# Editing a minibinder against a cyclodipeptide synthase

Our target is a cyclodipeptide synthase from Candidatus Paracaedibacteraceae.

Target sequence: MTVVPNIVDQPEIMYDPRVDSKGHALIGVSPFNGYYNSQNIDVLVAWAAENFKEFHVFTMDGASKYNLMAQGYSEEEAIKKTRKQDKHLYNKIVRALKKIGCPPSDVMSKILLISDLKRNNKYQELYNIYCDFYEKNQDFQEDCLNAAKAILHGKMMTNIDQAAEIAVRYLLEEIPVWFDTPAIMNIQSSVFVYKDLPFYWKKVCCDYNLVSPHQQIYIKDDIS

Starting binder sequence: SEKEKQLKALKKAEKEFEKAMKVLKKKAEKDGNEIALALIKEMKHIFTTAADRLEVLIGYDDD

The predicted pose of the binder on its target:
Amino acid sequence: MTVVPNIVDQPEIMYDPRVDSKGHALIGVSPFNGYYNSQNIDVLVAWAAENFKEFHVFTMDGASKYNLMAQGYSEEEAIKKTRKQDKHLYNKIVRALKKIGCPPSDVMSKILLISDLKRNNKYQELYNIYCDFYEKNQDFQEDCLNAAKAILHGKMMTNIDQAAEIAVRYLLEEIPVWFDTPAIMNIQSSVFVYKDLPFYWKKVCCDYNLVSPHQQIYIKDDIS
Amino acid sequence: SEKEKQLKALKKAEKEFEKAMKVLKKKAEKDGNEIALALIKEMKHIFTTAADRLEVLIGYDDD
């Protein structure tokens, strides 16, 4: 009878997954934020292992080049600097997984890299859909660009609008993961866990009804 | 040690790969071959990502 799925609720933000301790968590980590140091990554990984049946750790390897290019680095310099940052972050994640007893043979499968997900057909389908929406919906485009400007805040820019056009590529690459990890990973549901949800990024996630009903977002900033 | 031999072999493989990619990139740039340039960029990313992961697992260190 019903021809259209009834997606009436906004995605769950600031939800406590300990009440729903089943399912999957995707722990986002970033080199941009000192919050994701070795100690905090250890705590996040241990917390995920304790509270979810399965989890992965996600990072946007390679994509930091866009933020560096927006700041004026050449593409070659940005790629080289990004690779160094990614290697350090990967090492912290590996150490955290070993500390909770993850066998060495399983460590690689617990780490999801955006560079690997780009080869996933479903990721590419979603990426194309959301990029098309970005090109056609001026409010969504503006919110994404303003989110990119917020990432660049405090950095010297002679033309912030031009810099945001470069930096927004990072955000566009991560959108499919924030919005529909269940589809990408072929799992029933997932909780994306991250430190914060800044004003414009919250608008991107919440105001356009694009987040899958099987995807939750949990803002976890309470590491003691 | 076996760990040192593995790391040395990995670094050697990365250097040889990098040399080959530079040669292919120069040729593709000279020919204006945009498809080849894109493929070279993808190959470099795949290889360096895998090499960095393997280095971490072989040479696990406590900083």
């Amino acid at each position: 009878m019903t021809v259209v799925p009834n997606i009436v609720d906004q995605p769950e933000i600031m939800y406590d997954p300990r009440v729903d301790s089943k399912g999957h968590a995707l722990i986002g980590v970033s080199p941009f934020n000192g919050y994701y140091n070795s100690q905090n990554i250890d705590v996040l990984v241990a917390w995920a292992a304790e509270n979810f049946k399965e989890f992965h750790v996600f990072t946007m390897d390679g994509a930091s080049k866009y933020n560096l290019m927006a700041q004026g680095y050449s593409e070659e310099e940005a790629i080289k600097k990004t690779r160094k940052q990614d290697k350090h972050l990967y090492n912290k994640i590996v150490r955290a997984l070993k500390k909770i007893g993850c066998p060495p043979s399983d460590v690689m499968s617990k780490i999801l890299l955006i560079s690997d997900l780009k080869r996933n057909n479903k990721y590419q389908e979603l990426y194309n859909i959301y990029c098309d929406f970005y090109e056609k919906n001026q409010d969504f485009q503006e919110d994404c660009l303003n989110a990119a400007k917020a990432i660049l805040h405090g950095k010297m820019m002679t033309n912030i609008d031009q810099a945001a056009e470069i930096a927004v590529r990072y955000l566009l690459e991560e959108i499919p993961v924030w919005f529909d990890t269940p589809a990408i990973m072929n799992i029933q549901s997932s909780v994306f866990v991250y430190k914060d949800l800044p004003f414009y990024w919250k608008k991107v996630c919440c105001d356009y009804n694009l987040v899958s009903p099987h995807q939750q977002i949990y803002i976890k900033d309470d590491i003691s | 040690s076996e760990k040192e031999k593995q790391l040395k072999a990995l670094k050697k493989a990365e250097k040889e790969f990098e040399k080959a990619m530079k040669v292919l990139k120069k040729k593709a740039e000279k020919d204006g071959n945009e498809i080849a340039l894109a493929l070279i960029k993808e190959m470099k990313h795949i290889f360096t990502t895998a090499a960095d992961r393997l280095e971490v697992l072989i040479g696990y260190d406590d900083d």

Every structure and outcome here comes from computational prediction rather than measurement, so real binding may differ.

## Design 1: isoleucine 46 to alanine, valine 56 to tyrosine

With alanine at 46 and tyrosine at 56, both in the binder's second helix, the design underperforms in silico against the starting sequence, our first baseline. Originally, Ile46 only grazes the target's Arg119, while Val56 nestles against its Tyr90, Asn91 and Val94. The variant cannot be placed reliably. Tyrosine may be too bulky here, but we cannot separate the two edits.

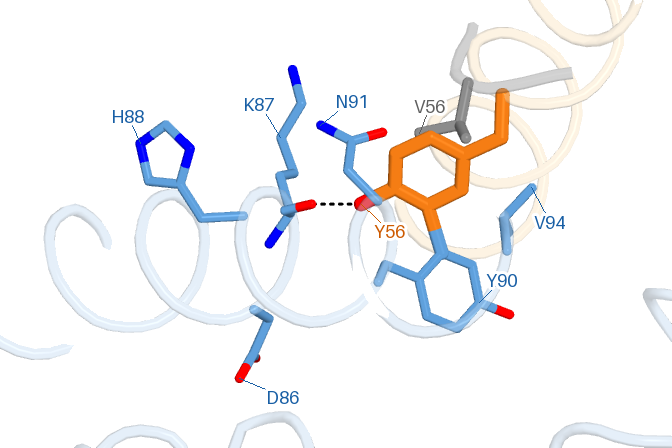
Binder valine 56 to tyrosine near target Tyr90, Asn91 and Val94, with the old side chain gray, the new one orange and target residues blue. Throughout, dashed lines are the polar contacts of just the one model drawn; the text follows the consensus of the predictions, so the two can differ.

## Design 2: threonine 48 to phenylalanine, valine 56 to isoleucine

Phenylalanine at 48 and isoleucine at 56, in the same helix, are together predicted to improve binding. Both keep their target partners: Arg83 for position 48, and Tyr90, Asn91 and Val94 for position 56. An aromatic ring offers arginine a broader surface, and isoleucine adds one carbon while keeping valine's branching, so either could tighten the fit. The binder's His45 also gains a hydrogen bond to target Asp61. We carry both edits into the new baseline.

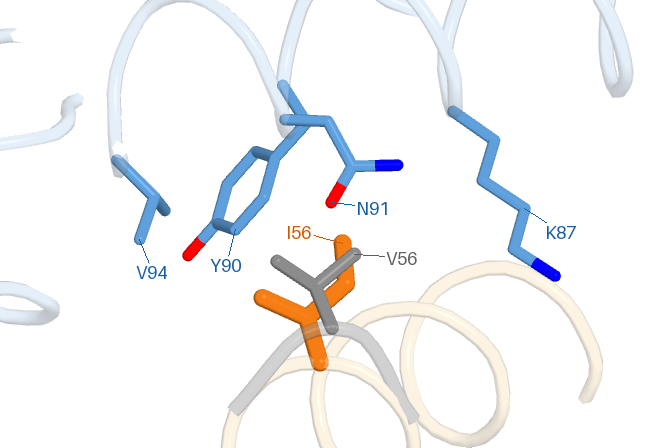
Binder valine 56 to isoleucine, beside target Tyr90, Asn91 and Val94.

## Design 3: tyrosine 60 to leucine

Changing tyrosine 60 to leucine, in the loop at the binder's tail, is expected to reduce affinity. In the baseline, Tyr60 lies against the target's Val94, Lys98, Pro104 and Val107. Its backbone hydrogen-bonds to Lys98, and its side chain to the backbone of target Cys102. Leucine still touches Val94 and Lys98 but loses the rest, including both hydrogen bonds, which may account for the decline. We keep tyrosine.

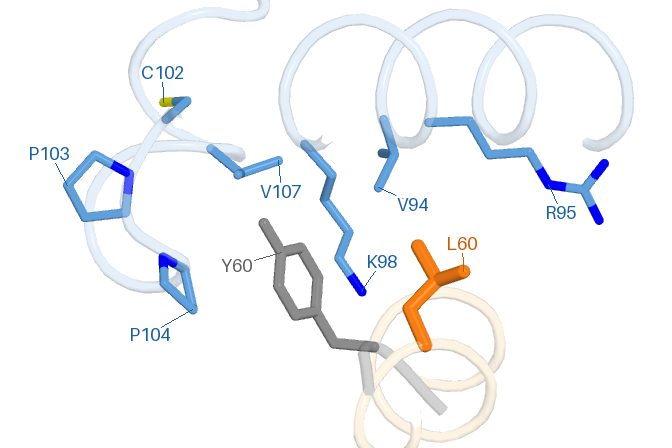
Binder tyrosine 60 to leucine, among target Val94, Lys98, Cys102, Pro104 and Val107.

## Design 4: isoleucine 56 to tyrosine, tyrosine 60 to alanine

Tyrosine at 56 with alanine at 60 is strongly disfavored by the calculation, and the baseline stands. No dependable binding arrangement emerges. The large ring may crowd the spot Ile56 fills beside target Tyr90 and Val94, while alanine is too short to replace Tyr60's reach toward target Pro104 and Val107. Either could be responsible.

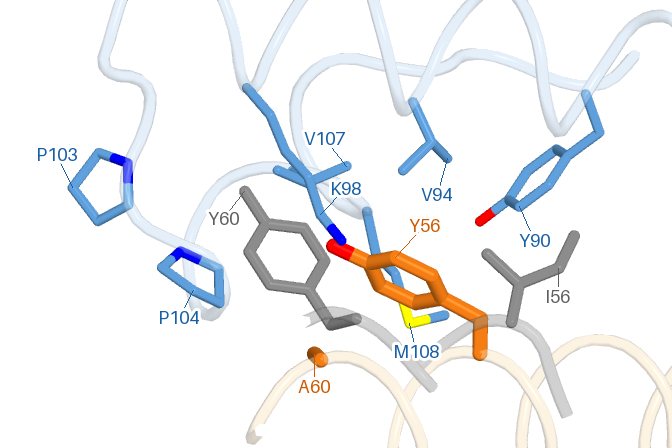
Binder isoleucine 56 to tyrosine and tyrosine 60 to alanine, near target Tyr90, Val94, Lys98 and Pro104.

## Design 5: methionine 43 to leucine, leucine 57 to methionine

With leucine at 43 and methionine at 57, both in the second helix, the modelled interface improves. Position 43 has no lasting target contact before or after. Position 57 trades the target's Met108 for its Val107, and methionine's flexible chain may settle better on this nonpolar patch. Still, Leu43 could contribute indirectly, since leucine suits helices. Both edits join the baseline.

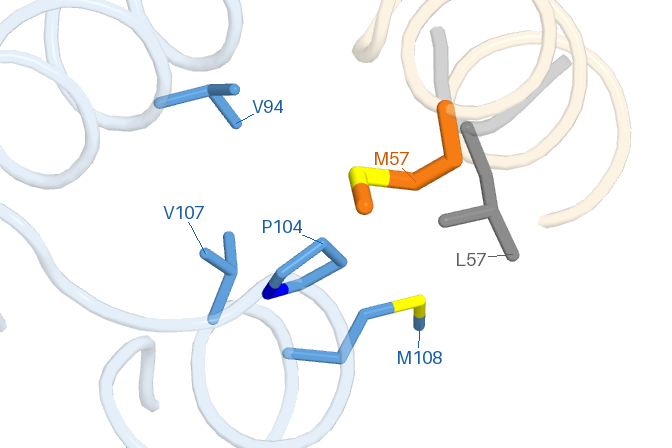
Binder leucine 57 to methionine, beside target Val94, Pro104, Val107 and Met108.

## Design 6: aspartate 62 to glycine

Aspartate 62 to glycine, in the binder's tail, leaves predicted binding essentially unchanged. Aspartate only brushes the target's Lys98, and glycine only brushes its Pro104. This position seems to contribute little, and we keep the baseline.

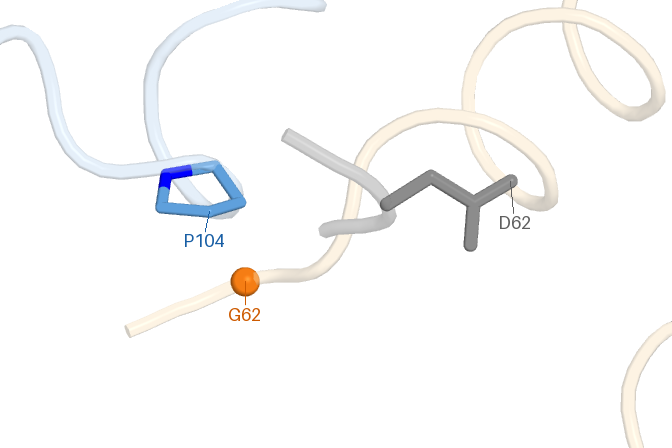
Binder aspartate 62 to glycine near target Pro104, with the old binder laid onto the new pose.

## Design 7: isoleucine 56 to tryptophan, tyrosine 60 to isoleucine

Combining tryptophan at 56 with isoleucine at 60 is predicted to impair binding severely, so neither is kept. The binder's placement becomes uncertain, leaving no new contacts to read. Tryptophan may overfill the site at target Tyr90, Asn91 and Val94, and isoleucine lacks the hydroxyl to bond with target Cys102. This pair alone cannot tell us which matters.

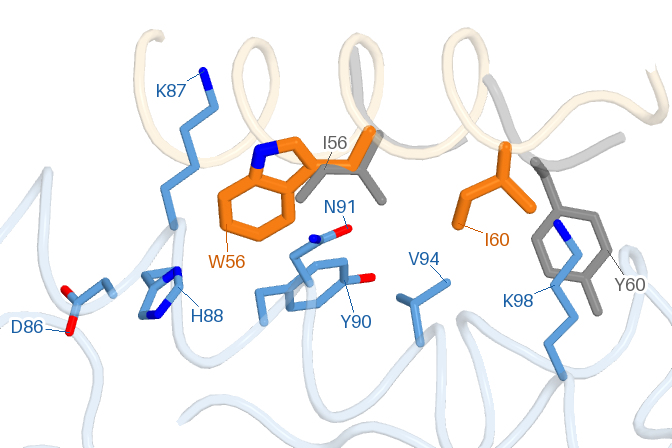
Binder isoleucine 56 to tryptophan and tyrosine 60 to isoleucine near target Tyr90, Asn91, Val94 and Lys98, with the variant laid onto the baseline's pose.

## Design 8: glutamate 14 to arginine, methionine 57 to arginine

Arginines at 14, in the binder's first helix, and at 57, in its second, make the design underperform badly in silico. In the baseline, Glu14 forms a salt bridge with target Arg83, and Met57 rests against target Val107. The variant finds no reliable position. Plausibly, one edit turns attraction into repulsion and the other puts charge on a greasy surface, though their shares are unknown. We keep neither.

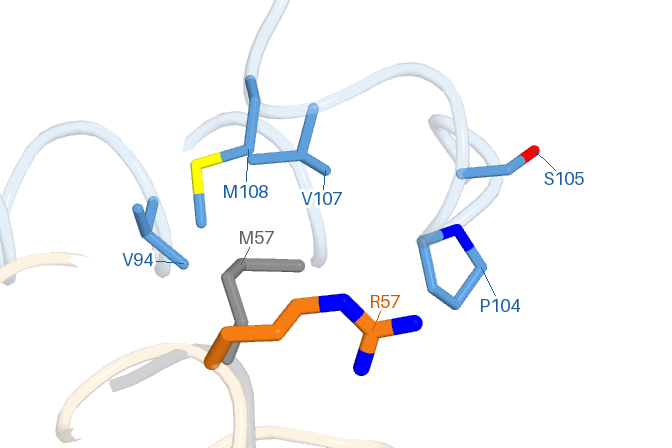
Binder methionine 57 to arginine, near target Val94, Pro104, Val107 and Met108.

## Design 9: tyrosine 60 to glycine

The calculation disfavors tyrosine 60 to glycine. Without a side chain, this tail position loses all its steady target contacts, including the hydrogen bonds to Lys98 and Cys102. The binder's Arg53 gains a hydrogen bond to target Tyr90, apparently too little to compensate. Tyrosine stays.

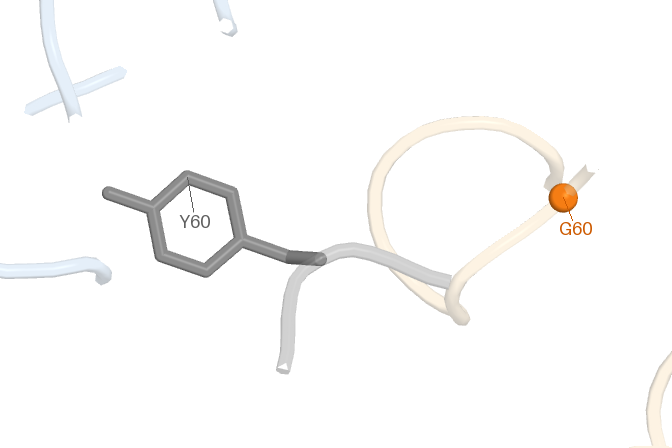
Binder tyrosine 60 to glycine, with the old binder laid onto the new pose and no target residue close enough to draw.

## Design 10: arginine 53 to phenylalanine

Arginine 53 to phenylalanine, in the second helix, is expected to enhance affinity. Arginine lies along the target's Tyr90, Met108 and Leu113 and forms a salt bridge with its Asp116. Phenylalanine keeps Tyr90 and Met108, exchanges Leu113 for Ile111, and gives up the bridge. These surroundings are mostly hydrophobic, so covering them with a ring is probably worth more than the charge pair. This is our new baseline.

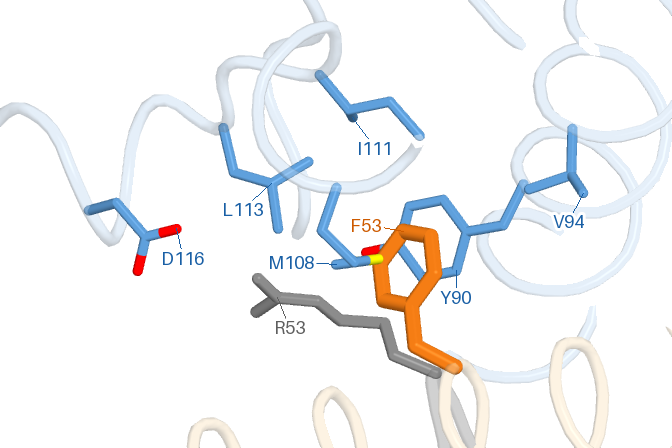
Binder arginine 53 to phenylalanine, among target Tyr90, Met108, Ile111, Leu113 and Asp116.

## Design 11: isoleucine 56 to glutamine, methionine 57 to isoleucine

With glutamine at 56 and isoleucine at 57, the modelled interface deteriorates sharply. In the baseline, Ile56 meets target Tyr90, Asn91 and Val94, and Met57 now touches target Pro104 as well as Val107. The variant yields no trustworthy complex. Glutamine may be too polar, or isoleucine too short and rigid, or both. The baseline holds.

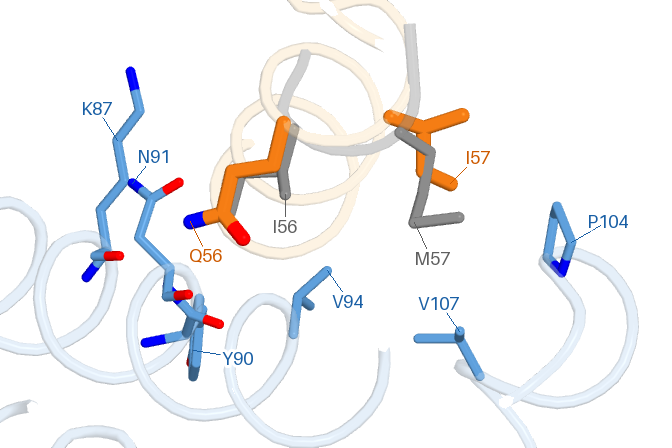
Binder isoleucine 56 to glutamine and methionine 57 to isoleucine near target Tyr90, Val94, Pro104 and Val107, with the variant laid onto the baseline's pose.

## Design 12: isoleucine 56 to tryptophan

On its own, isoleucine 56 to tryptophan is expected to reduce affinity greatly, and we discard it. Again the binder cannot be placed with confidence, and this time one edit is enough. The site at target Tyr90, Asn91 and Val94 seems to lack room for a large ring, which also fits both designs with tyrosine here.

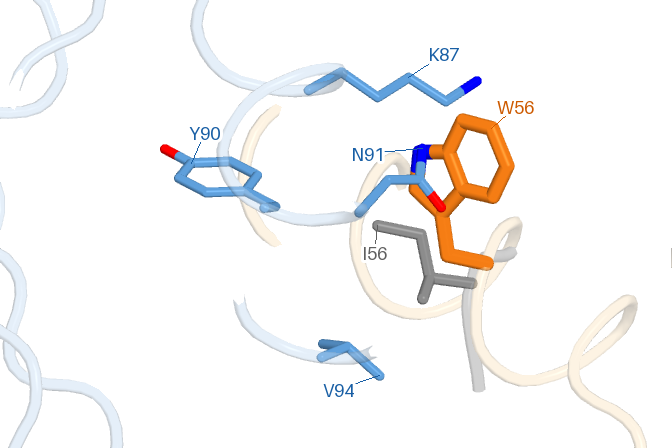
Binder isoleucine 56 to tryptophan near target Lys87, Tyr90, Asn91 and Val94, with the variant laid onto the baseline's pose.

## Design 13: aspartate 52 to tryptophan, glutamate 55 to glutamine

Tryptophan at 52 and glutamine at 55, both in the second helix, are heavily disfavored by the calculation. In the baseline, Asp52 forms a salt bridge with target Arg83 and leans against Lys87, while Glu55 pairs with Lys87's charge. Tryptophan instead lies against target Lys87 and Tyr90, and glutamine scarcely reaches Lys87. The binder's Glu14 also loses its bridge to Arg83. Although binder Phe53 gains contact with target Val94, the lost charge pairing likely dominates. Both acids stay.

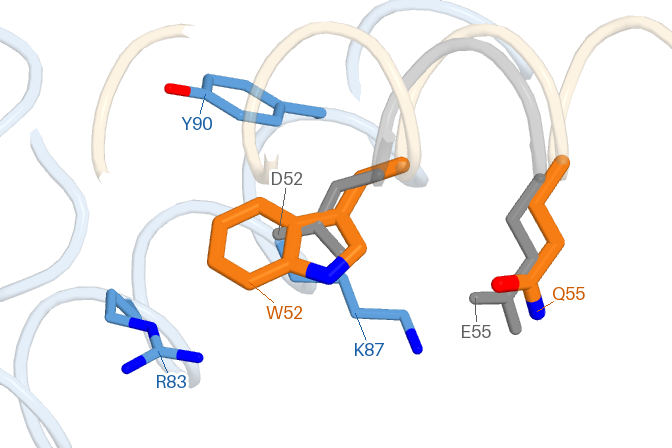
Binder aspartate 52 to tryptophan and glutamate 55 to glutamine, beside target Arg83, Lys87 and Tyr90.

## Design 14: tyrosine 60 to isoleucine

Tyrosine 60 to isoleucine performs about as well as the baseline in silico. Isoleucine loses the target's Pro104, Val107 and Cys102 but still touches Val94 and Lys98. Unlike leucine and glycine, it preserves the backbone hydrogen bond to Lys98, and binder Phe53 gains contact with Val94. Either might explain the tolerance, though those earlier edits were made on different baselines. With no clear gain, tyrosine remains.

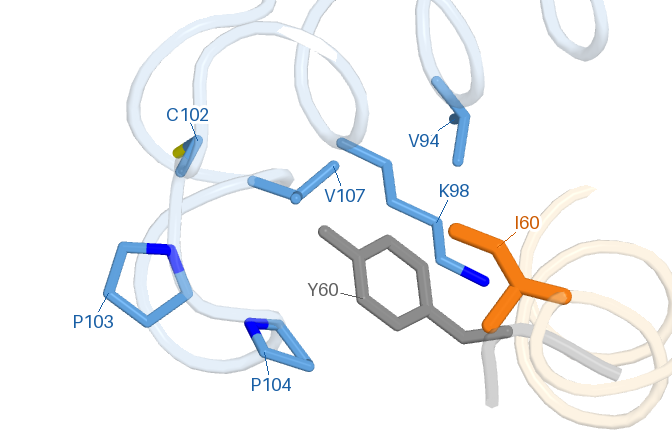
Binder tyrosine 60 to isoleucine, among target Val94, Lys98, Cys102, Pro104 and Val107.

## Design 15: phenylalanine 53 to glutamine

Phenylalanine 53 to glutamine is predicted to impair binding substantially. The binder adopts a different pose, in which position 53 leaves the target's Tyr90, Met108 and Ile111 to touch its Phe32 and hydrogen-bond to its Gln85. Glutamine offers neither phenylalanine's nonpolar face nor arginine's reach and charge, so it may be unable to hold the original site. We keep phenylalanine.

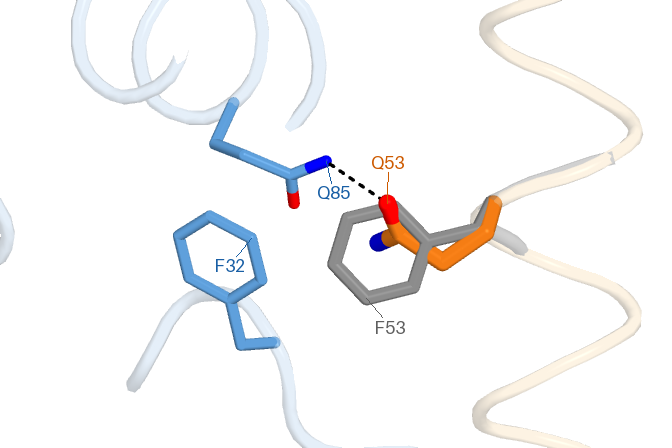
Binder phenylalanine 53 to glutamine near target Phe32 and Gln85, with the old binder laid onto the new pose.

## What this target wants from a binder

The best design overall is design 10, which carries Leu43, Phe48, Phe53, Ile56 and Met57. It far outperforms the starting binder in silico, with a confidently predicted interface.

Final binder sequence: SEKEKQLKALKKAEKEFEKAMKVLKKKAEKDGNEIALALIKELKHIFFTAADFLEIMIGYDDD

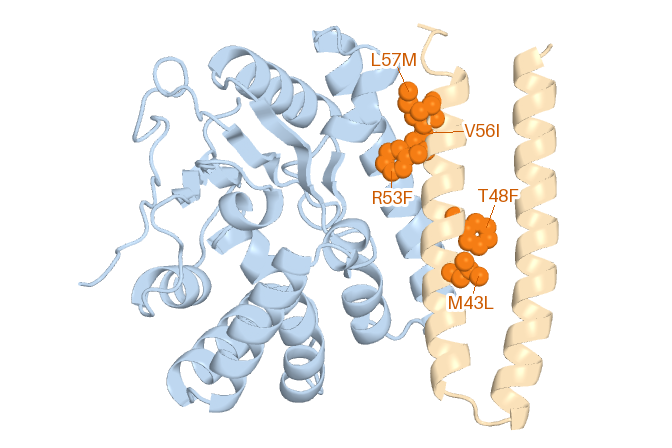
The whole final complex, with the target pale blue, the binder pale orange and side chains that differ from the start as orange spheres.

The predictions favor a hydrophobic center on the binder's second helix. That means phenylalanine at 53 against target Tyr90, Met108 and Ile111, and a compact, branched side chain such as isoleucine at 56 against Tyr90, Asn91 and Val94. Methionine at 57, beside target Pro104 and Val107, and phenylalanine at 48, against target Arg83, each arrive with a second edit, so their individual value is less certain.

Next to this center, the predictions favor keeping the binder's acids opposite positive charges: Glu14 and Asp52 facing target Arg83, and Glu55 facing target Lys87. In the tail, they favor tyrosine at 60, with isoleucine a comparable alternative, while position 62 seems to matter little.

They disfavor large rings at 56, glutamine at 53, and leucine or glycine at 60. Paired edits also warn against glutamine at 56, arginine at 14 or 57, isoleucine at 57, and replacing the acids at 52 and 55 together.